# A nanobody against a RelE/ParE family toxin

The surface this nanobody covered was the exposed edge of a beta strand and the largely hydrophobic faces of two neighbouring helices, with charged side chains around the rim. It belonged to a type II toxin-antitoxin system RelE/ParE family toxin from Maribellus.

Target sequence: MKLYVLKIHPFAESELMDARKWYNFQKENLGDEFIREVEAKLKQIISNPHRFRKIRSDVRVAVLKRFPFSVVFSIAESHVEIYSFFHHSRNPKIWKRRTK

Starting nanobody: EVQLQASGGGLVQAGGSLRLSCAASGRTFSTQPMAWFRQAPGKEREFVTAIIPDGSGTSYTDSVKGRFTISRDNAKNTVYLEMNSLKPEDTAVYYCATLRYKLSIVVVSEYSYGYWGQGTQVTVSS

The predicted pose of the binder on its target:
Amino acid sequence: MKLYVLKIHPFAESELMDARKWYNFQKENLGDEFIREVEAKLKQIISNPHRFRKIRSDVRVAVLKRFPFSVVFSIAESHVEIYSFFHHSRNPKIWKRRTK
Amino acid sequence: EVQLQASGGGLVQAGGSLRLSCAASGRTFSTQPMAWFRQAPGKEREFVTAIIPDGSGTSYTDSVKGRFTISRDNAKNTVYLEMNSLKPEDTAVYYCATLRYKLSIVVVSEYSYGYWGQGTQVTVSS
């Protein structure tokens, strides 16, 4: 079995934690539900990352079901590099400068 | 709310073996990946290996594959690193760590880890 590992950009870490905090403020445990959906999507990505659509060159996107966020990533030799947990209302320039 | 205590380092000749232990206290051990990082003199800290909570998934940096084995005992809240066929290049302070949040996936990025042990010195002489 090919097991990809994750490499998460520091700004993507911040986006994830900020989103979790914001959702928990809106409703008890909602941020934790958000994190669980992110984890489920990440598991789908690492099991078969090539099935997700490219949006440029070697950058791919996976859309969350319940939340207006996408996981923006690329595939390397043995890891998946996460550039952003991107809120759909924000400017995509936020993650484009994190890619090559 | 989680404390990590790494131990088992020491001085060993090339080709020798050591077993490192990392004891955790707190509630997150059984739900978190555990990782070992190392920092050699004058170098940045680097990922060595990690294990997911149920023990079914591991990852190793290329330079240690086949020589190092990570395992965990969730009943004892302890992760182990069996180091065999040690080389002088393995000389470093070894740190155990766990993620800032609950993900059951191996993460290699150092920044993702928020809880760190104090480290244990491993010195491999030629």

All structures and effects described here came from computed predictions, not from measurements. Numbering runs sequentially along each chain, with no antibody scheme, and every change was made in the binder.

At the start, CDR3 supplied nearly the whole interface. Its V106 and V108 paired through backbone hydrogen bonds with the target's L6, its Y101, L103 and I105 lay against the helices, and its S109 and S112 hydrogen-bonded to the target's I8 backbone and E13, respectively.

## The CDR2 margin and the helical face

The first candidate changed G to R at position 57, in CDR2, and was predicted to bind more strongly than the starting design. Glycine had only grazed the target's L3, in a loop leading into the strand. Arginine rested against that leucine, probably using the hydrocarbon part of its long side chain. R57 was carried forward.

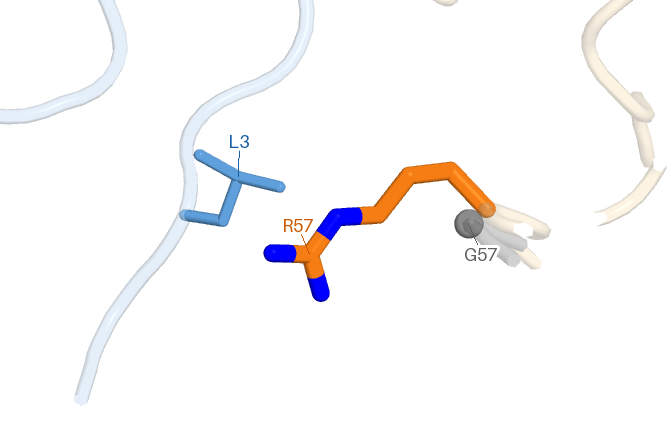
G to R at position 57 beside the target's L3, with the old side chain in gray, the new one in orange and target residues in blue. Only one of the repeated predictions is pictured each time, with dashes for its possible hydrogen bonds; a bond that most other predictions lack is treated as absent in the text.

Next came L to F at position 103 together with V to I at position 106, and our model estimated that the pair boosted binding. Leucine had touched the target's E39 and L42, while the broader ring also reached L16 and I35, bridging the helices. Isoleucine kept valine's contact with the target's V5 and its backbone pairing, and the binder's R100 gained contact with M17. Better hydrophobic filling was a plausible reason, though neither change was tested alone. Both were kept.

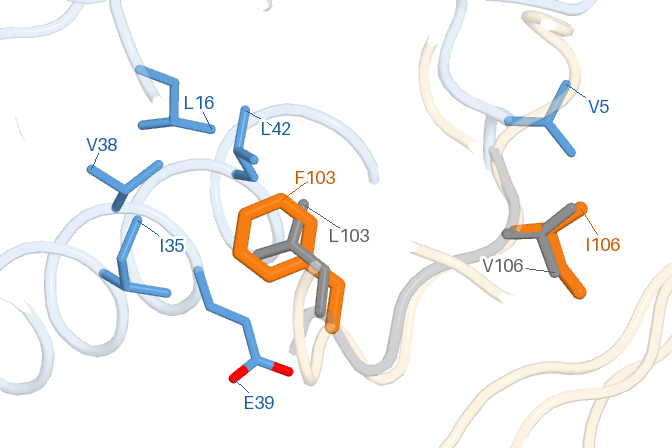
L to F at position 103 and V to I at position 106, with the target's V5, L16, I35, V38, E39 and L42.

## CDR3 beside E39 and along the strand

After S to W at position 104 and S to R at position 109, predicted binding deteriorated sharply against the best design so far. Tryptophan kept the backbone hydrogen bond to the target's E39 and added nothing. Arginine kept serine's contacts with the target's K7 and I8 and gained a salt bridge to E81. These contacts did not explain the loss, and the pair was dropped.

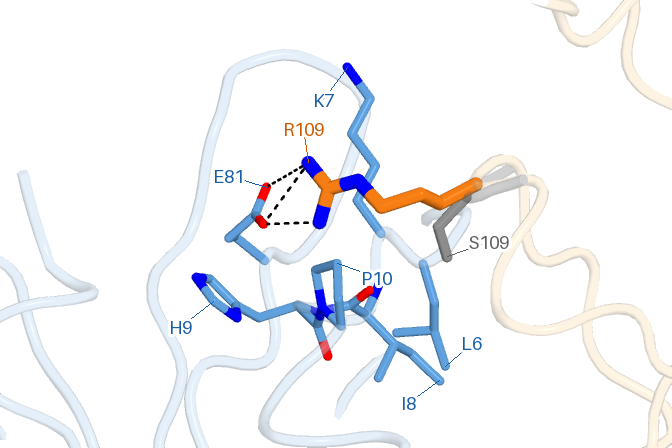
S to R at position 109, with the target's L6 through P10 and E81.

Changing only S to E at position 104 left the binder about as potent, by prediction, as the best design so far. The backbone bond to the target's E39 stayed, and glutamate added a salt bridge to K43. Such pairs at a protein's surface often gain little, because water already satisfies both charges. Serine was retained.

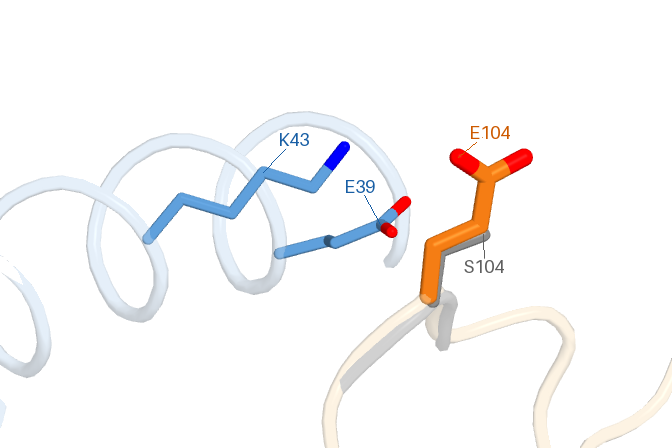
S to E at position 104, with the target's E39 and K43.

Our model estimated that S to H at position 104 did not appreciably change binding. Histidine added a side-chain hydrogen bond to the target's E39 alongside the backbone one. This position seemed to contribute mainly through its backbone, and serine again stayed.

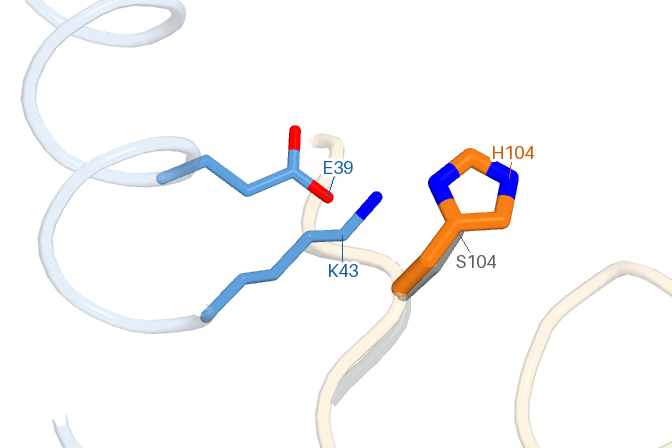
S to H at position 104, with the target's E39 and K43.

With S to R at position 109 alone, computed binding deteriorated. Arginine again held the target's K7 and I8 and bridged to E81, but the binder's R100 lost contact with M17. A long side chain here may have disturbed how the loop sat. The loss was smaller than with W104 included, suggesting that tryptophan had added to the harm. The change was dropped.

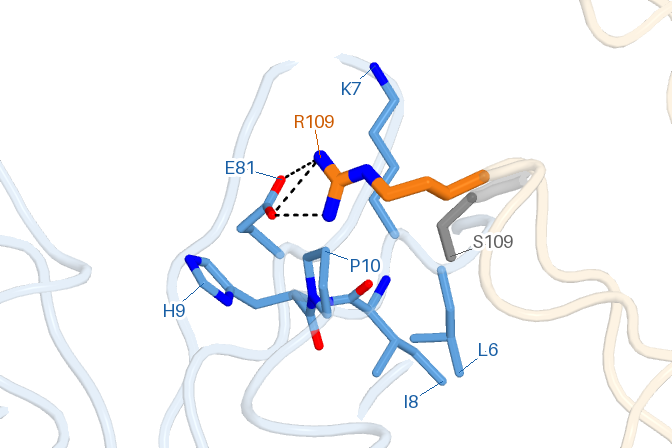
S to R at position 109, with the target's L6 through P10 and E81.

The change of V to A at position 107 made the binder less potent in the prediction. Valine had nestled against the target's L6 and I8, whereas alanine only brushed L6. The binder's Y101 also lost the target's M17, and its I105 lost L42 and K43. Valine therefore appeared to steady the surrounding loop, and it was retained.

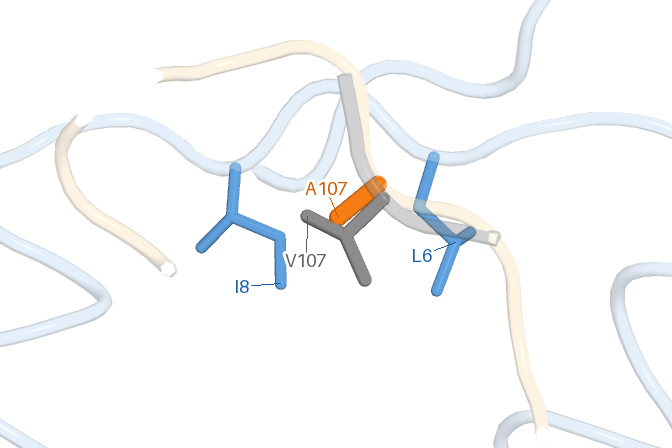
V to A at position 107, with the target's L6 and I8.

## The first helix and CDR2

For Y to D at position 101, our model estimated about the same binding as the best design so far. Tyrosine by now lay against the target's L16, M17, R20 and I35 and hydrogen-bonded to the M17 backbone. Aspartate gave this up and sat near the like-charged E13, but it formed a salt bridge with R20, while the binder's F103 gained contact with V38. Gains and losses may have cancelled, and tyrosine stayed.

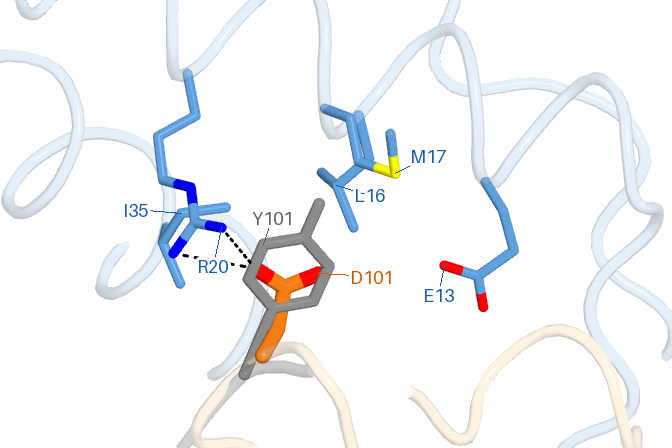
Y to D at position 101, with the target's E13, L16, M17, R20 and I35.

Predicted binding after S to G at position 59, in CDR2, remained comparable. Serine had only skimmed the target's V5, and glycine made no consistent contact, so there was apparently little to lose. The change was not adopted.

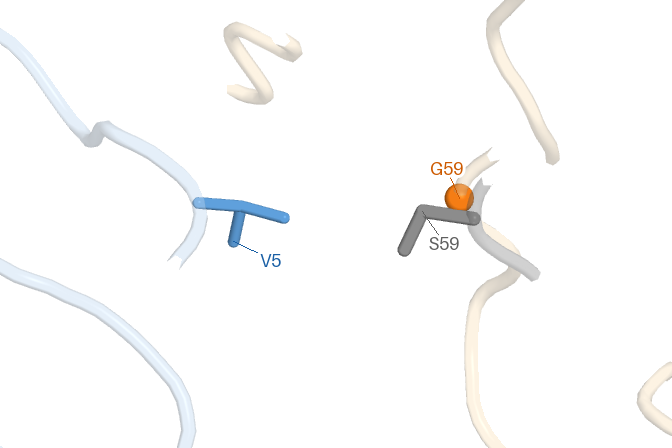
S to G at position 59, with the target's V5.

## Where the strand meets the first helix

Combining Y to E at position 101 with S to F at position 112 gave a binder predicted to be far less potent. Glutamate lost tyrosine's contacts and sat near the target's negative E39. Phenylalanine traded serine's hydrogen bond to E13 for contacts with the target's I8, L16 and L42, and the binder's S109 lost K7. Charge repulsion or a ring displacing the loop could have been responsible, and neither change was kept.

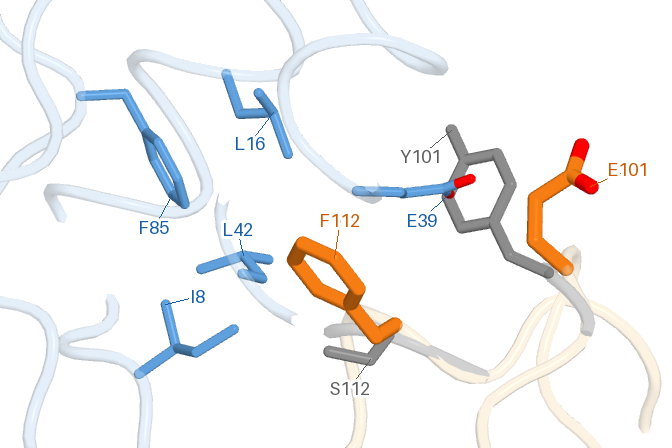
Y to E at position 101 and S to F at position 112, with the old binder laid onto the new pose and the target's I8, L16, E39, L42 and F85.

Our model estimated that S to K at position 109 with S to N at position 112 greatly diminished binding. Lysine lost the target's I8 and put a positive charge beside K7. Asparagine kept the hydrogen bond to E13 and added one to the I8 backbone, while the binder's R100 lost M17. Lysine looked the likelier cause, though it was not isolated, and both changes were dropped.

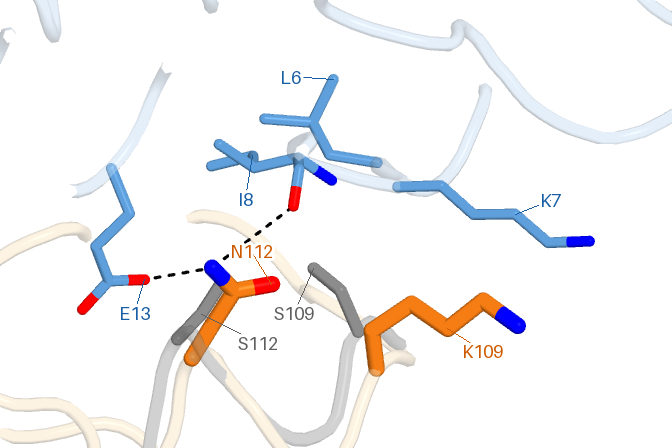
S to K at position 109 and S to N at position 112, with the target's L6, K7, I8 and E13.

After S to L at position 109 alone, modelled binding deteriorated steeply. Leucine still touched the target's K7 but lost I8, and its side chain could not replace serine's hydrogen bond to that backbone. Since arginine had kept the bond and still fared worse than serine, small size probably mattered as well. Serine stayed.

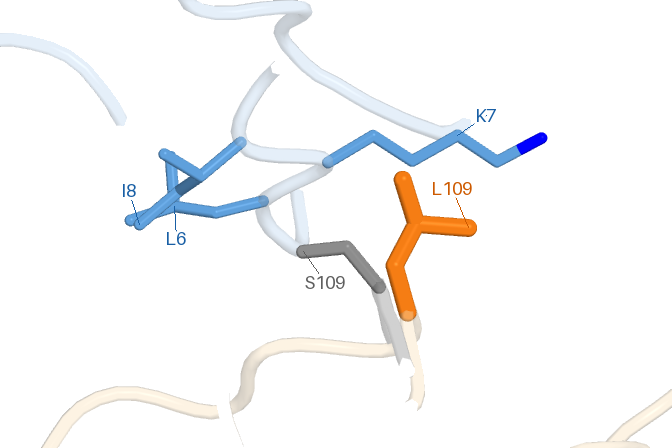
S to L at position 109, with the target's L6, K7 and I8.

Y to G at position 101 with S to T at position 112 rendered the binder far less potent in the prediction. The model could not place this candidate reliably, so its contacts were unknown. Glycine removed the ring that had covered the helices, and threonine added a branch where serine had met the target's E13, but their effects could not be separated. Neither was kept.

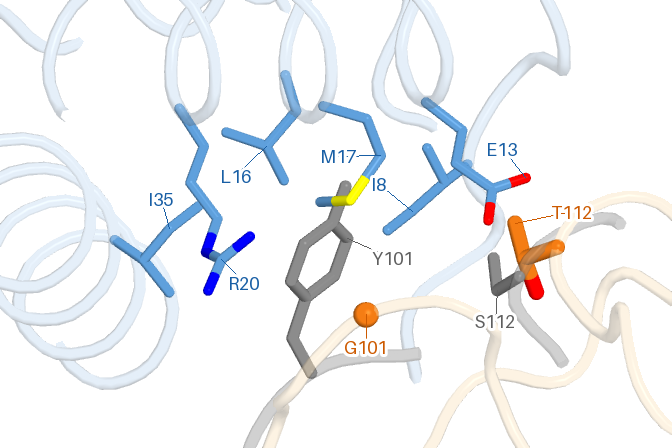
Y to G at position 101 and S to T at position 112, with the target's I8, E13, L16, M17, R20 and I35.

## The patch around M17 and the loop at L3

Our model estimated that Y to F at position 101 boosted binding over the best design so far. The ring still covered the target's L16, M17, R20 and I35, while the hydrogen bond to the M17 backbone disappeared with the hydroxyl. That bond may not have repaid the cost of stripping water from a polar group. F101 was carried forward.

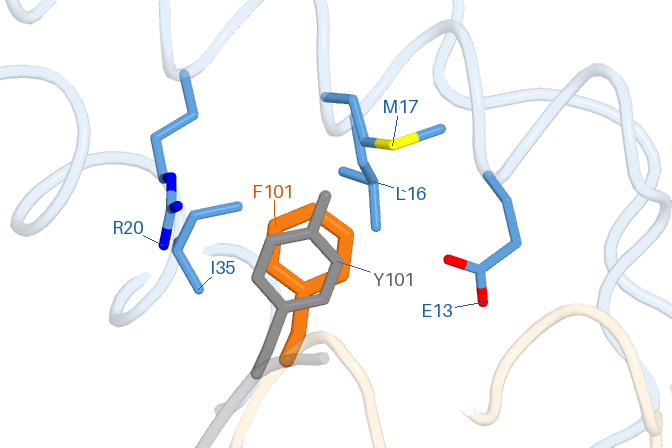
Y to F at position 101, with the target's E13, L16, M17, R20 and I35.

Predicted binding after F to P at position 101 fell far below that of the new best design. Proline touched the target's L16 and M17 but lost R20 and I35. The binder's Y111 also lost E13, although its S104 gained a hydrogen bond to E39. Proline offered neither the ring's reach nor aspartate's salt bridge, and it may have strained the loop. Phenylalanine stayed.

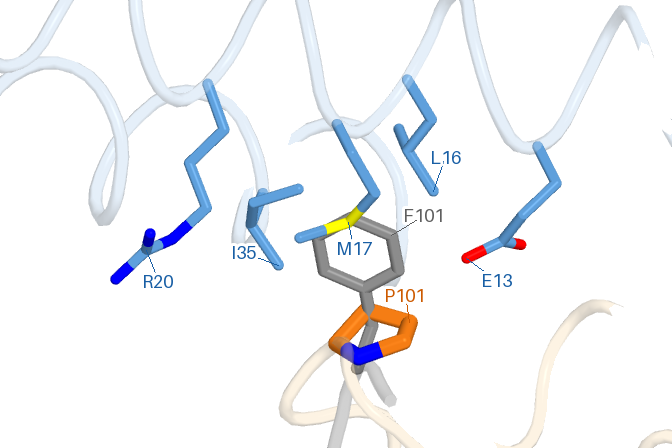
F to P at position 101, with the target's E13, L16, M17, R20 and I35.

Changing R to F at position 57 left the binder about equally potent in the model. Phenylalanine kept the contact with the target's L3 and also reached V5. This suggested that covering L3 mattered more than carrying a charge, and arginine was retained.

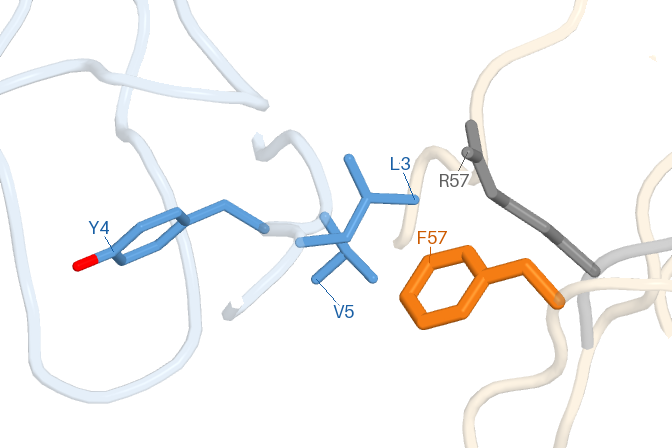
R to F at position 57, with the target's L3, Y4 and V5.

## The whole interface

The best design overall carried G to R at position 57, Y to F at position 101, L to F at position 103 and V to I at position 106. It was predicted to bind far better than the starting nanobody, with a confidently modelled interface.

Final nanobody: EVQLQASGGGLVQAGGSLRLSCAASGRTFSTQPMAWFRQAPGKEREFVTAIIPDGSRTSYTDSVKGRFTISRDNAKNTVYLEMNSLKPEDTAVYYCATLRFKFSIIVVSEYSYGYWGQGTQVTVSS

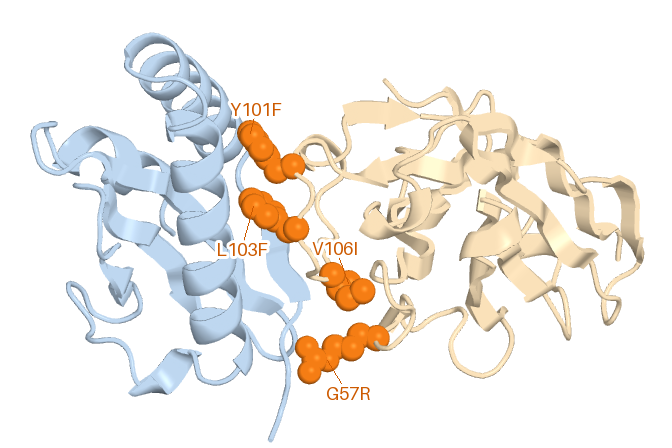
The whole final complex, with the target in pale blue, the binder in pale orange and the side chains that differ from the start as orange spheres.

What the predictions favored was a CDR3 that paired with the target's strand and covered its helices with nonpolar side chains. Branched hydrophobic residues at binder positions 105 to 108 lined the strand, with 106 and 108 bonding to the L6 backbone and valine at 107 filling the space by L6 and I8. Phenylalanine suited position 101, over the target's L16, M17, R20 and I35, and was part of the favored pair at 103 and 106. In CDR2, position 57 did best with a side chain large enough to cover L3.

At the polar edge, the predictions favored serine at binder position 109, bonded to the target's I8 backbone. The best design also met E13 with R100 and S112, though replacements at 112 were only tried alongside other changes. Position 59 tolerated glycine, and 104 accepted glutamate or histidine without benefit. The changes to avoid, on these predictions, were larger residues at 109, alanine at 107, proline at 101 and possibly tryptophan at 104. No candidate that introduced a salt bridge through its changed side chain improved predicted binding, whereas the gains came with keeping or extending nonpolar contact.